# Mutating a minibinder against a C-type lectin domain protein

The target is C-type lectin domain family 17, member A-like isoform X2, from Saccostrea cucullata.

Target sequence: MEDITMIQVLILWSAPLLTCADCPTGWKNFQDKCYFLSHTLETWTGASIICQSYHSKLAEPNTHSEIGYLSSEVSSVSAGEFWVGITDIIAENQWIYDSSLTPIEITNWGPNEPDGQQGENCVIMSAWFHGKYADVECHTKRKFICERDKPLIGQIVG

Starting binder sequence: MKKFSKLQLKRLIIQMAIFIASGRPIEEFSDYFKSKEELKEFFKQVAQDEELRKLAEKVYKKLQ

The predicted pose of the binder on its target:
Amino acid sequence: MEDITMIQVLILWSAPLLTCADCPTGWKNFQDKCYFLSHTLETWTGASIICQSYHSKLAEPNTHSEIGYLSSEVSSVSAGEFWVGITDIIAENQWIYDSSLTPIEITNWGPNEPDGQQGENCVIMSAWFHGKYADVECHTKRKFICERDKPLIGQIVG
Amino acid sequence: MKKFSKLQLKRLIIQMAIFIASGRPIEEFSDYFKSKEELKEFFKQVAQDEELRKLAEKVYKKLQ
């Protein structure tokens, strides 16, 4: 933990305790991460660029609790369809996380999804499916979810 | 950093292929780069690596 007003003078040496900062204004807090649910529509790639400009990435849900939380948030948005960072562009029906290019860890597909169409290489969480995944064409415009780790207070100071 | 990691190159190849397949302006893809020099370095590193060239061919073919 750091006292931001006096730390540069002397208190830096008083063994500051590291704590997580709150999420930025407009971001939702769940566990050790911050999530941004957009109000604007973008293509999958456009959404990824915007998340990157926020020092984040498209959400890559990898625990049941994270999926449950995001499903609830997505379902609360009327007709909500939100990009996540999952694609099968390298190999059909081999779904990978965008940031690591490794296989997804938890399947969360809606009924009859993925439907196997070659042109649907990107994934949304859909309010229609109670937040479950659907594959859609990457160039269509959807809302999106960015995720990032909570910053540590010491990291903000540098 | 001027040189990209192998993972970064693969991710950029995927993003570029999706841009091309969607008919979106290629100018939007340049936003992934800090400068024109960085963009040129990306193409250079991809061209010099057989695995990356094969990945690019595979991804572009899948989108056709």
């Amino acid at each position: 933990m750091e006292d931001i007003t006096m730390i540069q003078v002397l208190i830096l040496w008083s063994a500051p305790l590291l704590t997580c900062a709150d999420c930025p204004t407009g971001w939702k807090n769940f566990q050790d991460k911050c999530y941004f649910l957009s109000h604007t529509l973008e293509t999958w790639t456009g959404a990824s660029i915007i998340c990157q400009s926020y020092h984040s990435k498209l959400a890559e849900p990898n625990t049941h609790s994270e999926i449950g939380y995001l499903s609830s948030e997505v379902s609360s948005v009327s007709a909500g369809e939100f990009w996540v960072g999952i694609t099968d562009i390298i190999a059909e029906n081999q779904w990978i996380y965008d940031s690591s290019l490794t296989p997804i860890e938890i399947t969360n597909w809606g009924p009859n999804e993925p439907d196997g169409q070659q042109g649907e290489n990107c994934v949304i969480m859909s309010a229609w499916f109670h937040g479950k995944y659907a594959d859609v064409e990457c160039h269509t415009k959807r809302k999106f979810i960015c995720e990032r780790d909570k910053p540590l207070i010491g990291q903000i100071v540098g | 950093m001027k040189k990209f990691s192998k993972l970064q190159l693969k991710r950029l190849i995927i993003q570029m292929a999706i841009f091309i397949a969607s008919g979106r302006p290629i100018e939007e893809f340049s936003d992934y780069f800090k400068s024109k020099e960085e963009l040129k370095e990306f193409f250079k590193q991809v061209a010099q690596d057989e695995e990356l060239r094969k990945l690019a061919e595979k991804v572009y073919k899948k989108l056709q």

Every structure and outcome here is computed, and none comes from a laboratory measurement.

## Step 1: p.Arg24Thr

The binder's Arg24 sits in a loop and has no lasting contact with the target. Replacing it with threonine is predicted to be neutral. Thr24 does not engage the target either, so the starting design remains the parent, the best design so far on which each mutation is made.

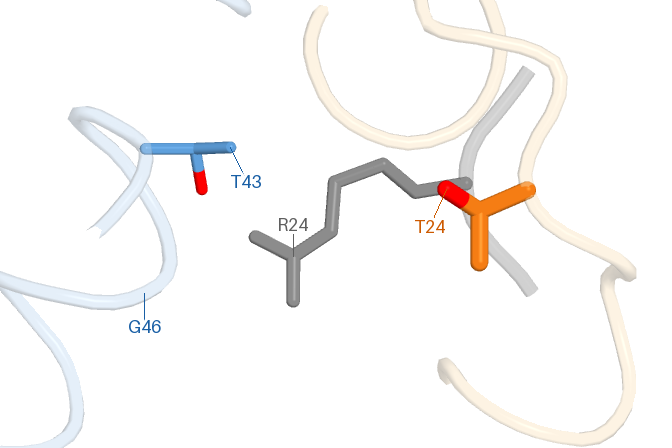
p.Arg24Thr with the old side chain in gray, the new one in orange and target residues Thr43 and Gly46 in blue. Dashes in these pictures mark polar contacts in a single prediction; some don't hold up in repeat predictions, and the text doesn't count them.

## Step 2: p.Arg24Leu

The same unengaged arginine now becomes a hydrophobic leucine. Computed binding stays about level. Leu24 only grazes the target's Thr43, probably burying too little surface to matter, and is not kept.

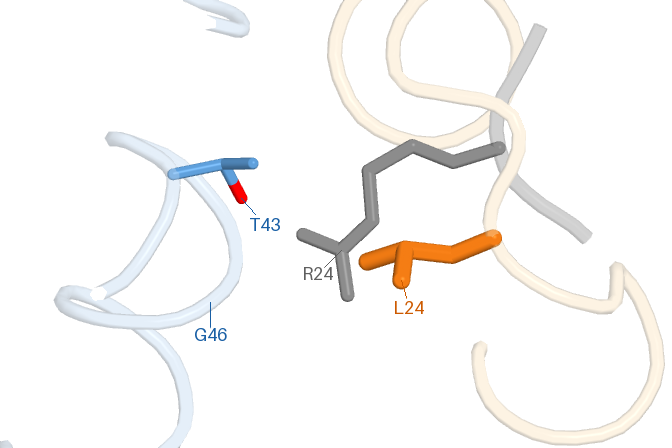
p.Arg24Leu beside target residues Thr43 and Gly46.

## Step 3: p.Arg24Tyr

This step puts an aromatic ring in place of the binder's Arg24. By the score, the variant is about equal to the parent, which stays. Tyr24 does rest against target Thr43, but binder Lys62 stops packing against target Glu92, and the changes may be minor or may cancel.

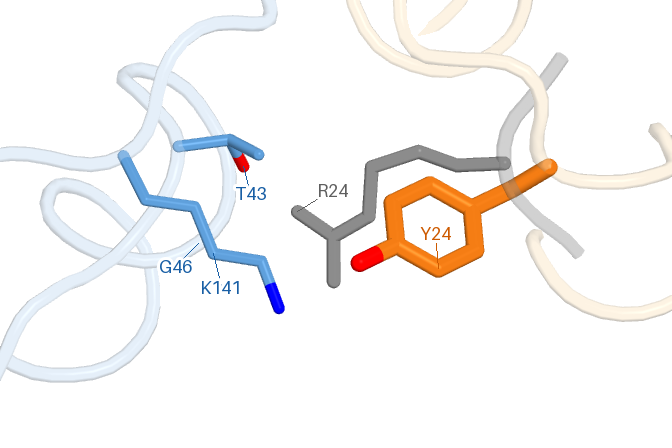
p.Arg24Tyr with target residues Thr43, Gly46 and Lys141.

## Step 4: p.Phe19Tyr

Phe19, in the binder's first helix, brushes the target's Thr45. Adding a hydroxyl to its ring is predicted to make no real difference. Tyr19 lies more fully against Thr45 but gains no hydrogen bond to the target, and the parent keeps phenylalanine.

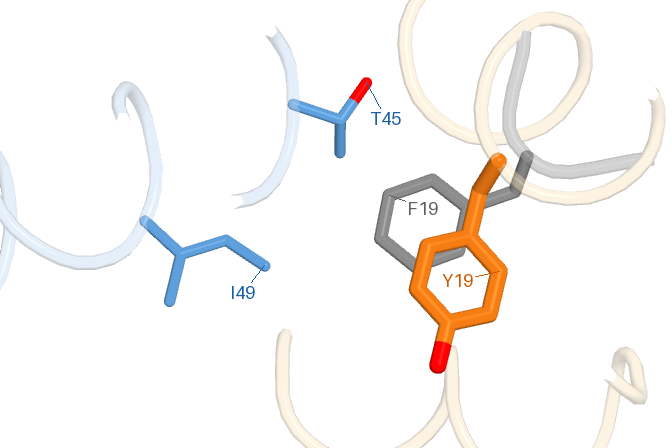
p.Phe19Tyr near target residues Thr45 and Ile49.

## Step 5: p.Ser22Glu

Further along helix 1, the binder's Ser22 touches target His139. With the longer, negatively charged glutamate there, the design is a better predicted binder and becomes the parent.

Glu22 keeps the His139 contact and hydrogen-bonds to the target's Thr43 and Thr45, and to the backbone of Trp44 and Thr45. These residues lie at the start of a target helix, where exposed backbone NH groups suit a carboxylate, which likely explains the gain. Binder Gln15 and Arg24 also pick up hydrogen bonds, to target Asp98 and Thr45 respectively.

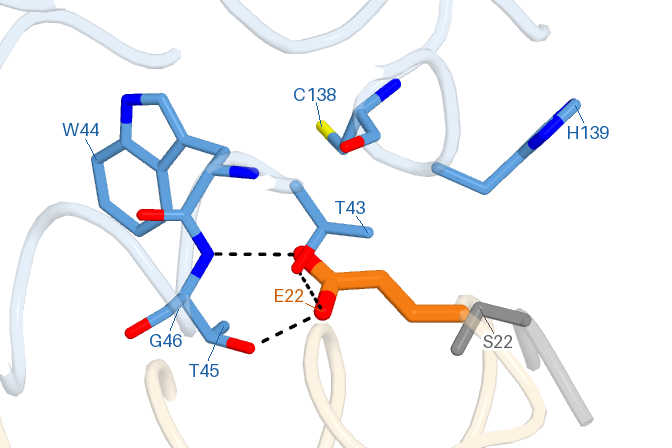
p.Ser22Glu among target residues Thr43, Trp44, Thr45 and His139.

## Step 6: p.Glu22Ala

The binder's new glutamate, with its hydrogen bonds to target Thr43, Trp44 and Thr45, is cut back to alanine. Computed binding goes up, and Ala22 is carried forward.

The binder shifts on the target. Its Ala21 and Ala22 both sit against target Thr45, its Ile18 reaches target Ile49, and its Gln15 hydrogen-bonds to target Gln52. In exchange, binder Lys10 loosens from target Leu101, and binder Arg11 loses its salt bridge to target Asp98. A small, helix-friendly residue seems to permit a different fit that outweighs the glutamate's hydrogen bonds.

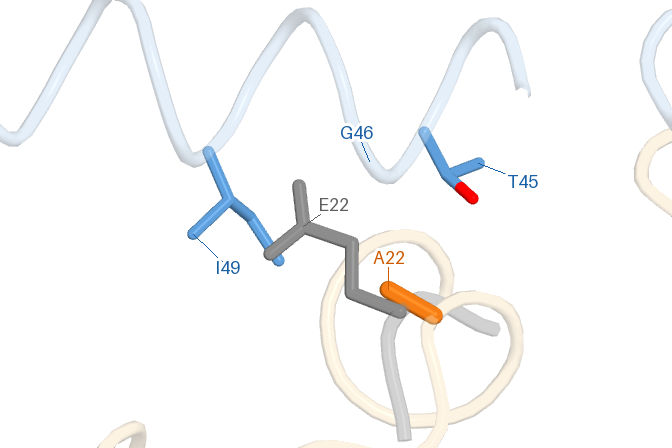
p.Glu22Ala, with the old binder laid onto the new pose, near target Thr45, Gly46 and Ile49.

## Step 7: p.Ile18Phe

Ile18, on the binder's helix 1, lies against target Trp44, Thr45 and Ile49. A phenylalanine here is predicted to bind worse and is dropped.

The ring keeps Trp44 and Thr45 and reaches target Ile89 and Cys138, but the pose moves again. Binder Ala21 and Ala22 leave Thr45, and the hydrogen bond from binder Gln15 to target Gln52 breaks. The extra bulk appears to undo the fit gained in step 6.

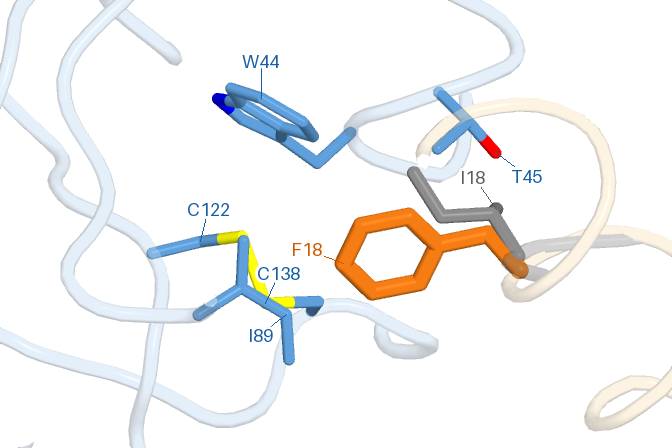
p.Ile18Phe, with the old binder laid onto the new pose, near target Trp44, Thr45, Ile89 and Cys138.

## Step 8: p.Lys10Ile

In the parent, Lys10 of helix 1 only skims target Leu101. Its mutation to isoleucine is predicted to be beneficial, giving a new parent.

Ile10 lightly touches the target's Ile90 and Leu101, and a nonpolar side chain may suit the edge of this greasy patch better than a charged one. Elsewhere, binder Lys62 trades a hydrogen bond to the backbone of target Asp88 for bonds to target Asn121. The contacts do not single out a cause.

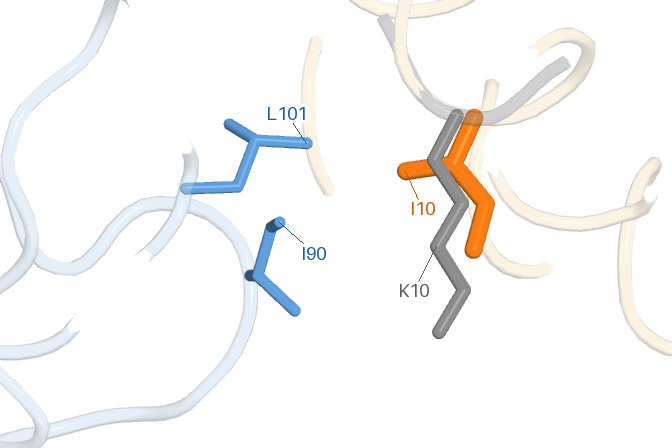
p.Lys10Ile beside target residues Ile90 and Leu101.

## Step 9: p.Ala22Glu

The binder's Ala22, resting on target Thr45, returns to glutamate, this time alongside Ile10. The result is a far poorer predicted binder, so alanine stays.

No reliable pose emerges, which leaves no contacts to interpret. The variant differs from the step 5 design only at position 10, so glutamate's value apparently depends on the rest of the sequence. Perhaps Glu22 and Ile10 favor incompatible placements of the helix.

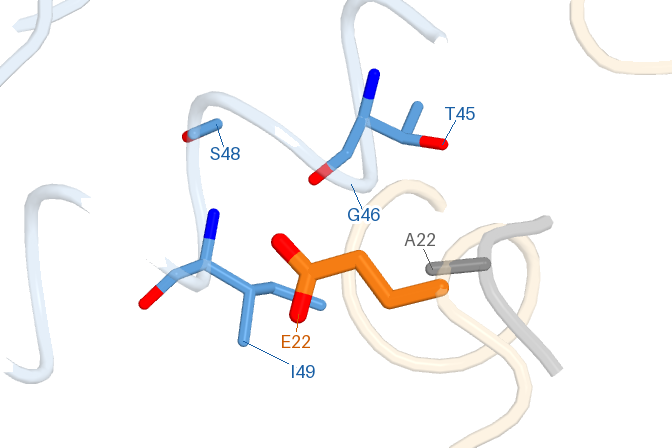
p.Ala22Glu, with the variant laid onto the earlier design's pose, near target Thr45, Gly46, Ser48 and Ile49.

## Step 10: p.Leu55Ile

Leu55, in the binder's helix 4, leans on target Ile90. Switching to its isomer isoleucine leaves computed binding about the same, and the parent is unchanged. Ile55 has no stable contact with the target, and binder Lys62 loses its hydrogen bonds to target Asn121. Either these interactions count for little, or new packing of binder Leu7 and Ile10 against target Leu101 compensates.

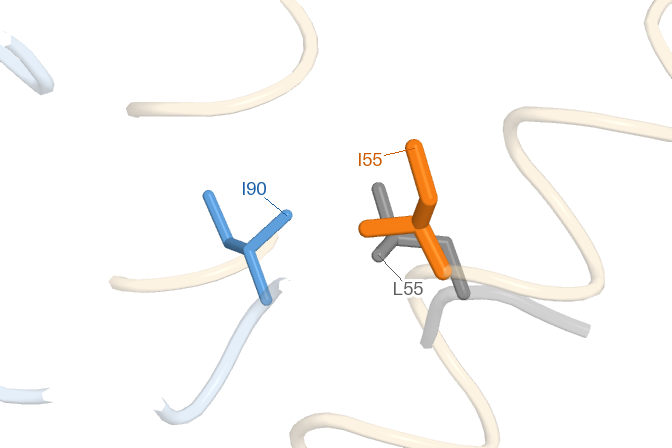
p.Leu55Ile with target residue Ile90.

## Step 11: p.Ile14Tyr

The binder's Ile14 projects from helix 1 onto target Ile90 and Leu101. With tyrosine in its place, computed binding goes down sharply, and the mutation is discarded.

Tyr14 keeps both partners, adds target Ile89 and hydrogen-bonds to target Asp98, so its contacts alone do not explain the drop. A large ring with a polar tip may be costly to bury in a space that isoleucine already fills well.

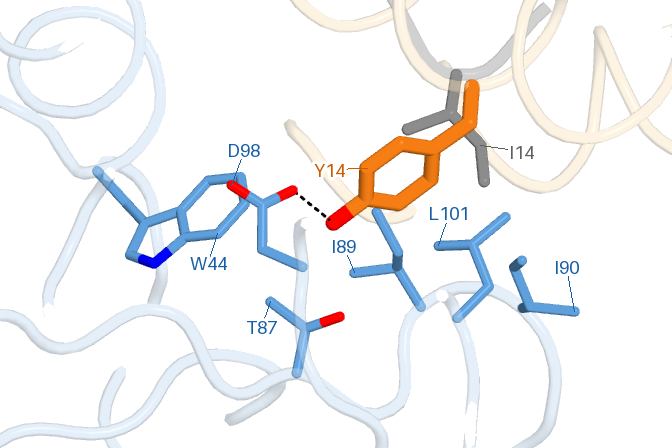
p.Ile14Tyr among target residues Ile89, Ile90, Asp98 and Leu101.

## Step 12: p.Gln64Thr

Gln64, at the binder's C-terminus, hydrogen-bonds through its backbone to target His139. Threonine is predicted to be neutral here and is not adopted. The bond survives, as expected of one that needs no side chain. Binder Lys62 again loses its hydrogen bonds to target Asn121 without evident cost, this time bonding to the backbone of target Asp88.

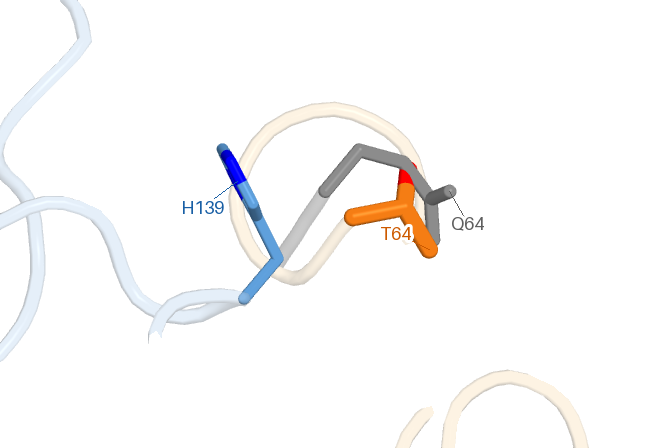
p.Gln64Thr next to target residue His139.

## Step 13: p.Ile14Leu

Binder Ile14, against target Ile90 and Leu101, becomes leucine, which is the same size but branches differently. The variant is inferior by the score, so Ile14 remains.

Leu14 makes only glancing contact with the target's Ile89, Asp98 and Leu101, and none with Ile90. Together with the tyrosine result, this suggests that the site selects for shape as well as hydrophobicity.

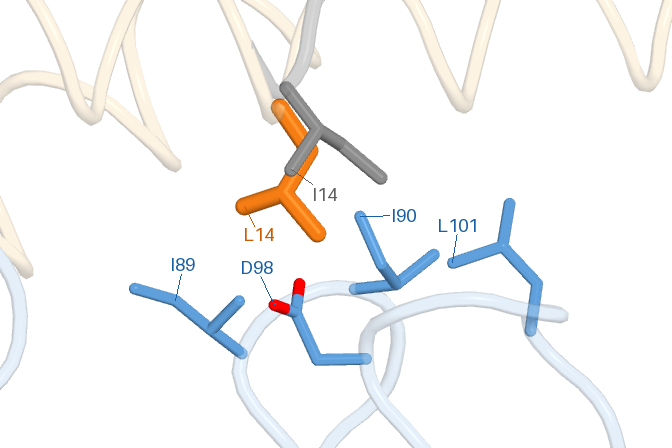
p.Ile14Leu with target residues Ile89, Ile90, Asp98 and Leu101.

## Step 14: p.Leu63Trp

At the end of helix 4, binder Leu63 nestles against target Trp44, Thr45 and Ile89. Enlarging it to tryptophan is predicted to be strongly deleterious, and leucine is retained.

Trp63 touches the same residues plus target Cys138, while its binder neighbor Lys62 loses both packing and hydrogen bonds with target Asn121. The indole is probably too large to fit without disturbing this end of the helix.

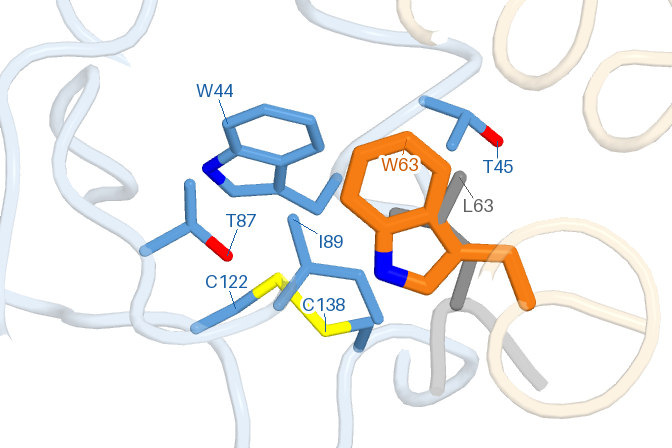
p.Leu63Trp among target residues Trp44, Thr45, Ile89 and Cys138.

## Step 15: p.Lys62Thr

The binder's Lys62, in helix 4, lies along target Asp88 and Ile89, forms a salt bridge with target Glu92 and hydrogen-bonds to target Asn121. The threonine variant is predicted to bind worse and is set aside.

Thr62 retains only packing against Asn121, and binder Gln64 loses its bond to target His139. A short, uncharged side chain cannot reach across Ile89 to pair with Glu92, a likely reason for the loss.

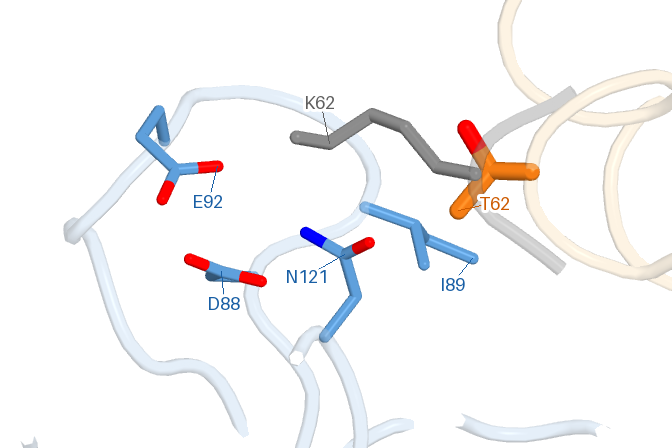
p.Lys62Thr with target residues Asp88, Ile89, Glu92 and Asn121.

## Step 16: p.Gln15Arg

Gln15, on the binder's first helix, hydrogen-bonds to target Gln52. Arginine in its place is neither superior nor inferior by the score, so the parent stands. Arg15 forms a salt bridge with target Asp98 instead, seemingly exchanging one polar interaction for another of similar worth.

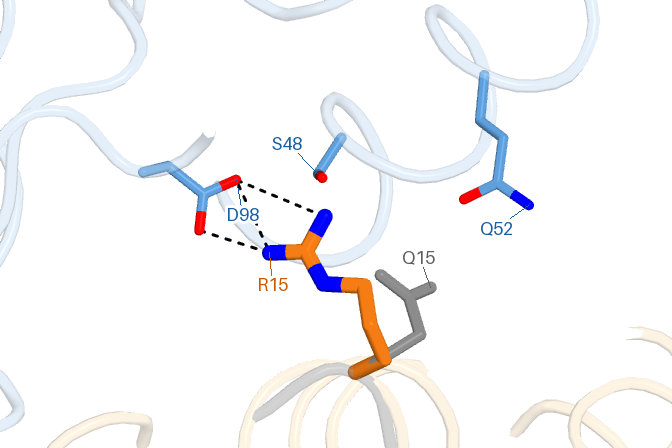
p.Gln15Arg near target residues Ser48, Gln52 and Asp98.

## Step 17: p.Gln15Thr

The same binder glutamine, partner to target Gln52, is shortened to threonine. Computed binding hardly moves, and Gln15 stays. Thr15 has no persistent target contact, although binder Arg11 regains its salt bridge to target Asp98. Position 15 appears tolerant, possibly helped by this nearby compensation.

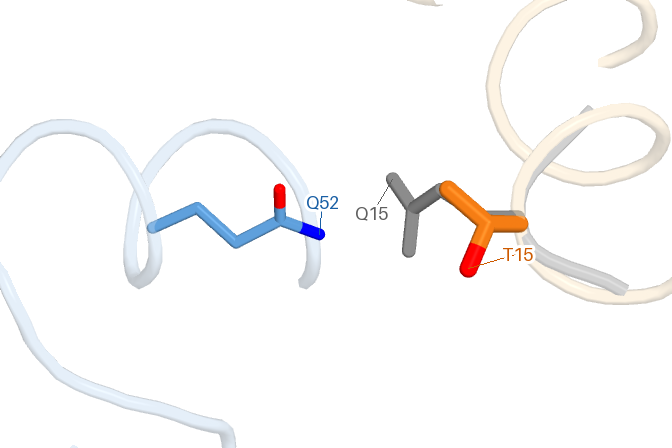
p.Gln15Thr with target residue Gln52.

## Step 18: p.Ile18Lys

This mutation puts a positive charge at binder position 18, where isoleucine contacts target Trp44, Thr45 and Ile49. The design is predicted to bind better and takes over as the parent.

Lys18 still packs against Trp44 and Thr45, and adds a hydrogen bond to target Ser48 and a salt bridge to target Asp98. Binder Ile14 also gains contact with target Ile89. Lysine probably suits this mixed surface because its flexible hydrocarbon stem packs without phenylalanine's bulk while its amine reaches polar partners.

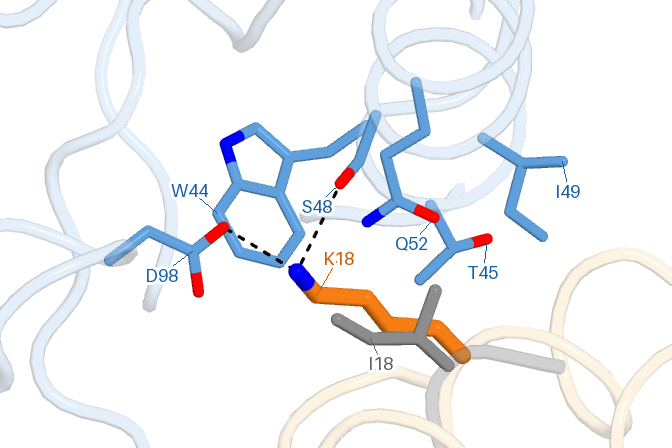
p.Ile18Lys among target residues Trp44, Thr45, Ser48 and Asp98.

## Step 19: p.Lys62Tyr

Tyrosine replaces binder Lys62, which lies on target Ile89, pairs with target Glu92 and hydrogen-bonds to target Asn121. The variant is far inferior by the score and is not kept.

Tyr62 holds on to Ile89 and finds a hydrogen bond to target Gln118, but loses Glu92 and Asn121. Both threonine and tyrosine give up the salt bridge, which points to the charge as an important part of lysine's contribution.

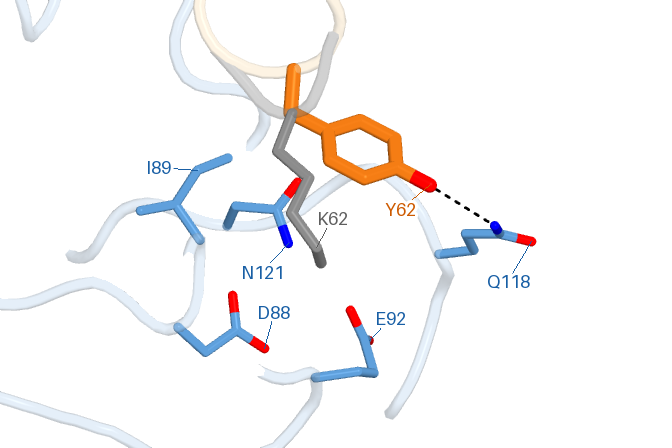
p.Lys62Tyr with target residues Ile89, Glu92, Gln118 and Asn121.

## The resulting design

The best design overall is the one from step 18. It carries p.Lys10Ile, p.Ile18Lys and p.Ser22Ala, and is a far better predicted binder than the start, with a confidently modelled interface.

Final binder sequence: MKKFSKLQLIRLIIQMAKFIAAGRPIEEFSDYFKSKEELKEFFKQVAQDEELRKLAEKVYKKLQ

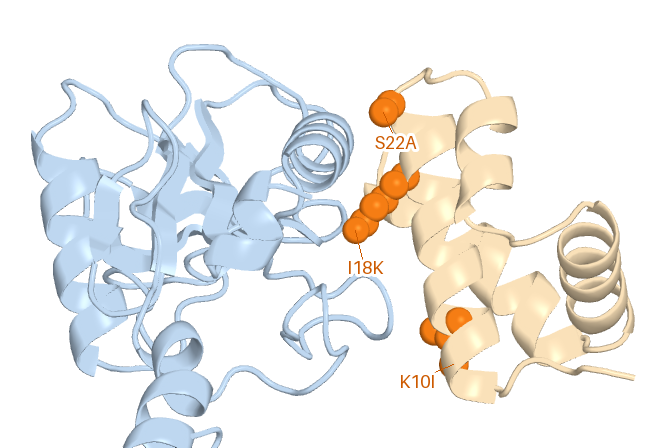
The whole final complex, with the target in pale blue, the binder in pale orange and side chains that differ from the start as orange spheres.

## What this target wants from a binder

The predictions favor a binder whose helices 1 and 4 cover the target's hydrophobic Trp44, Ile89, Ile90 and Leu101 with moderately sized side chains, while lysines reach the acidic residues nearby.

On the binder's helix 1, they favor isoleucine at 14 against target Ile89, Ile90 and Leu101, and isoleucine over lysine at 10, on the rim of that patch. Position 18 does best with lysine, which both packs and reaches target Ser48 and Asp98. Position 22 does best with a small alanine against target Thr45. On helix 4, the preference is for lysine at 62, paired with target Glu92, and leucine at 63 against target Trp44 and Ile89.

The changes to avoid, as modelled, are aromatic rings at binder positions 14, 18, 62 and 63, leucine at 14, loss of the long, charged side chain at 62, and glutamate at 22 once Ile10 is present. The substitutions tried at 15, 19, 24, 55 and 64 are predicted to be neutral, although 19 and 24 are tested only in the starting pose. On this surface, matching shape and charge appears to matter more than adding contacts.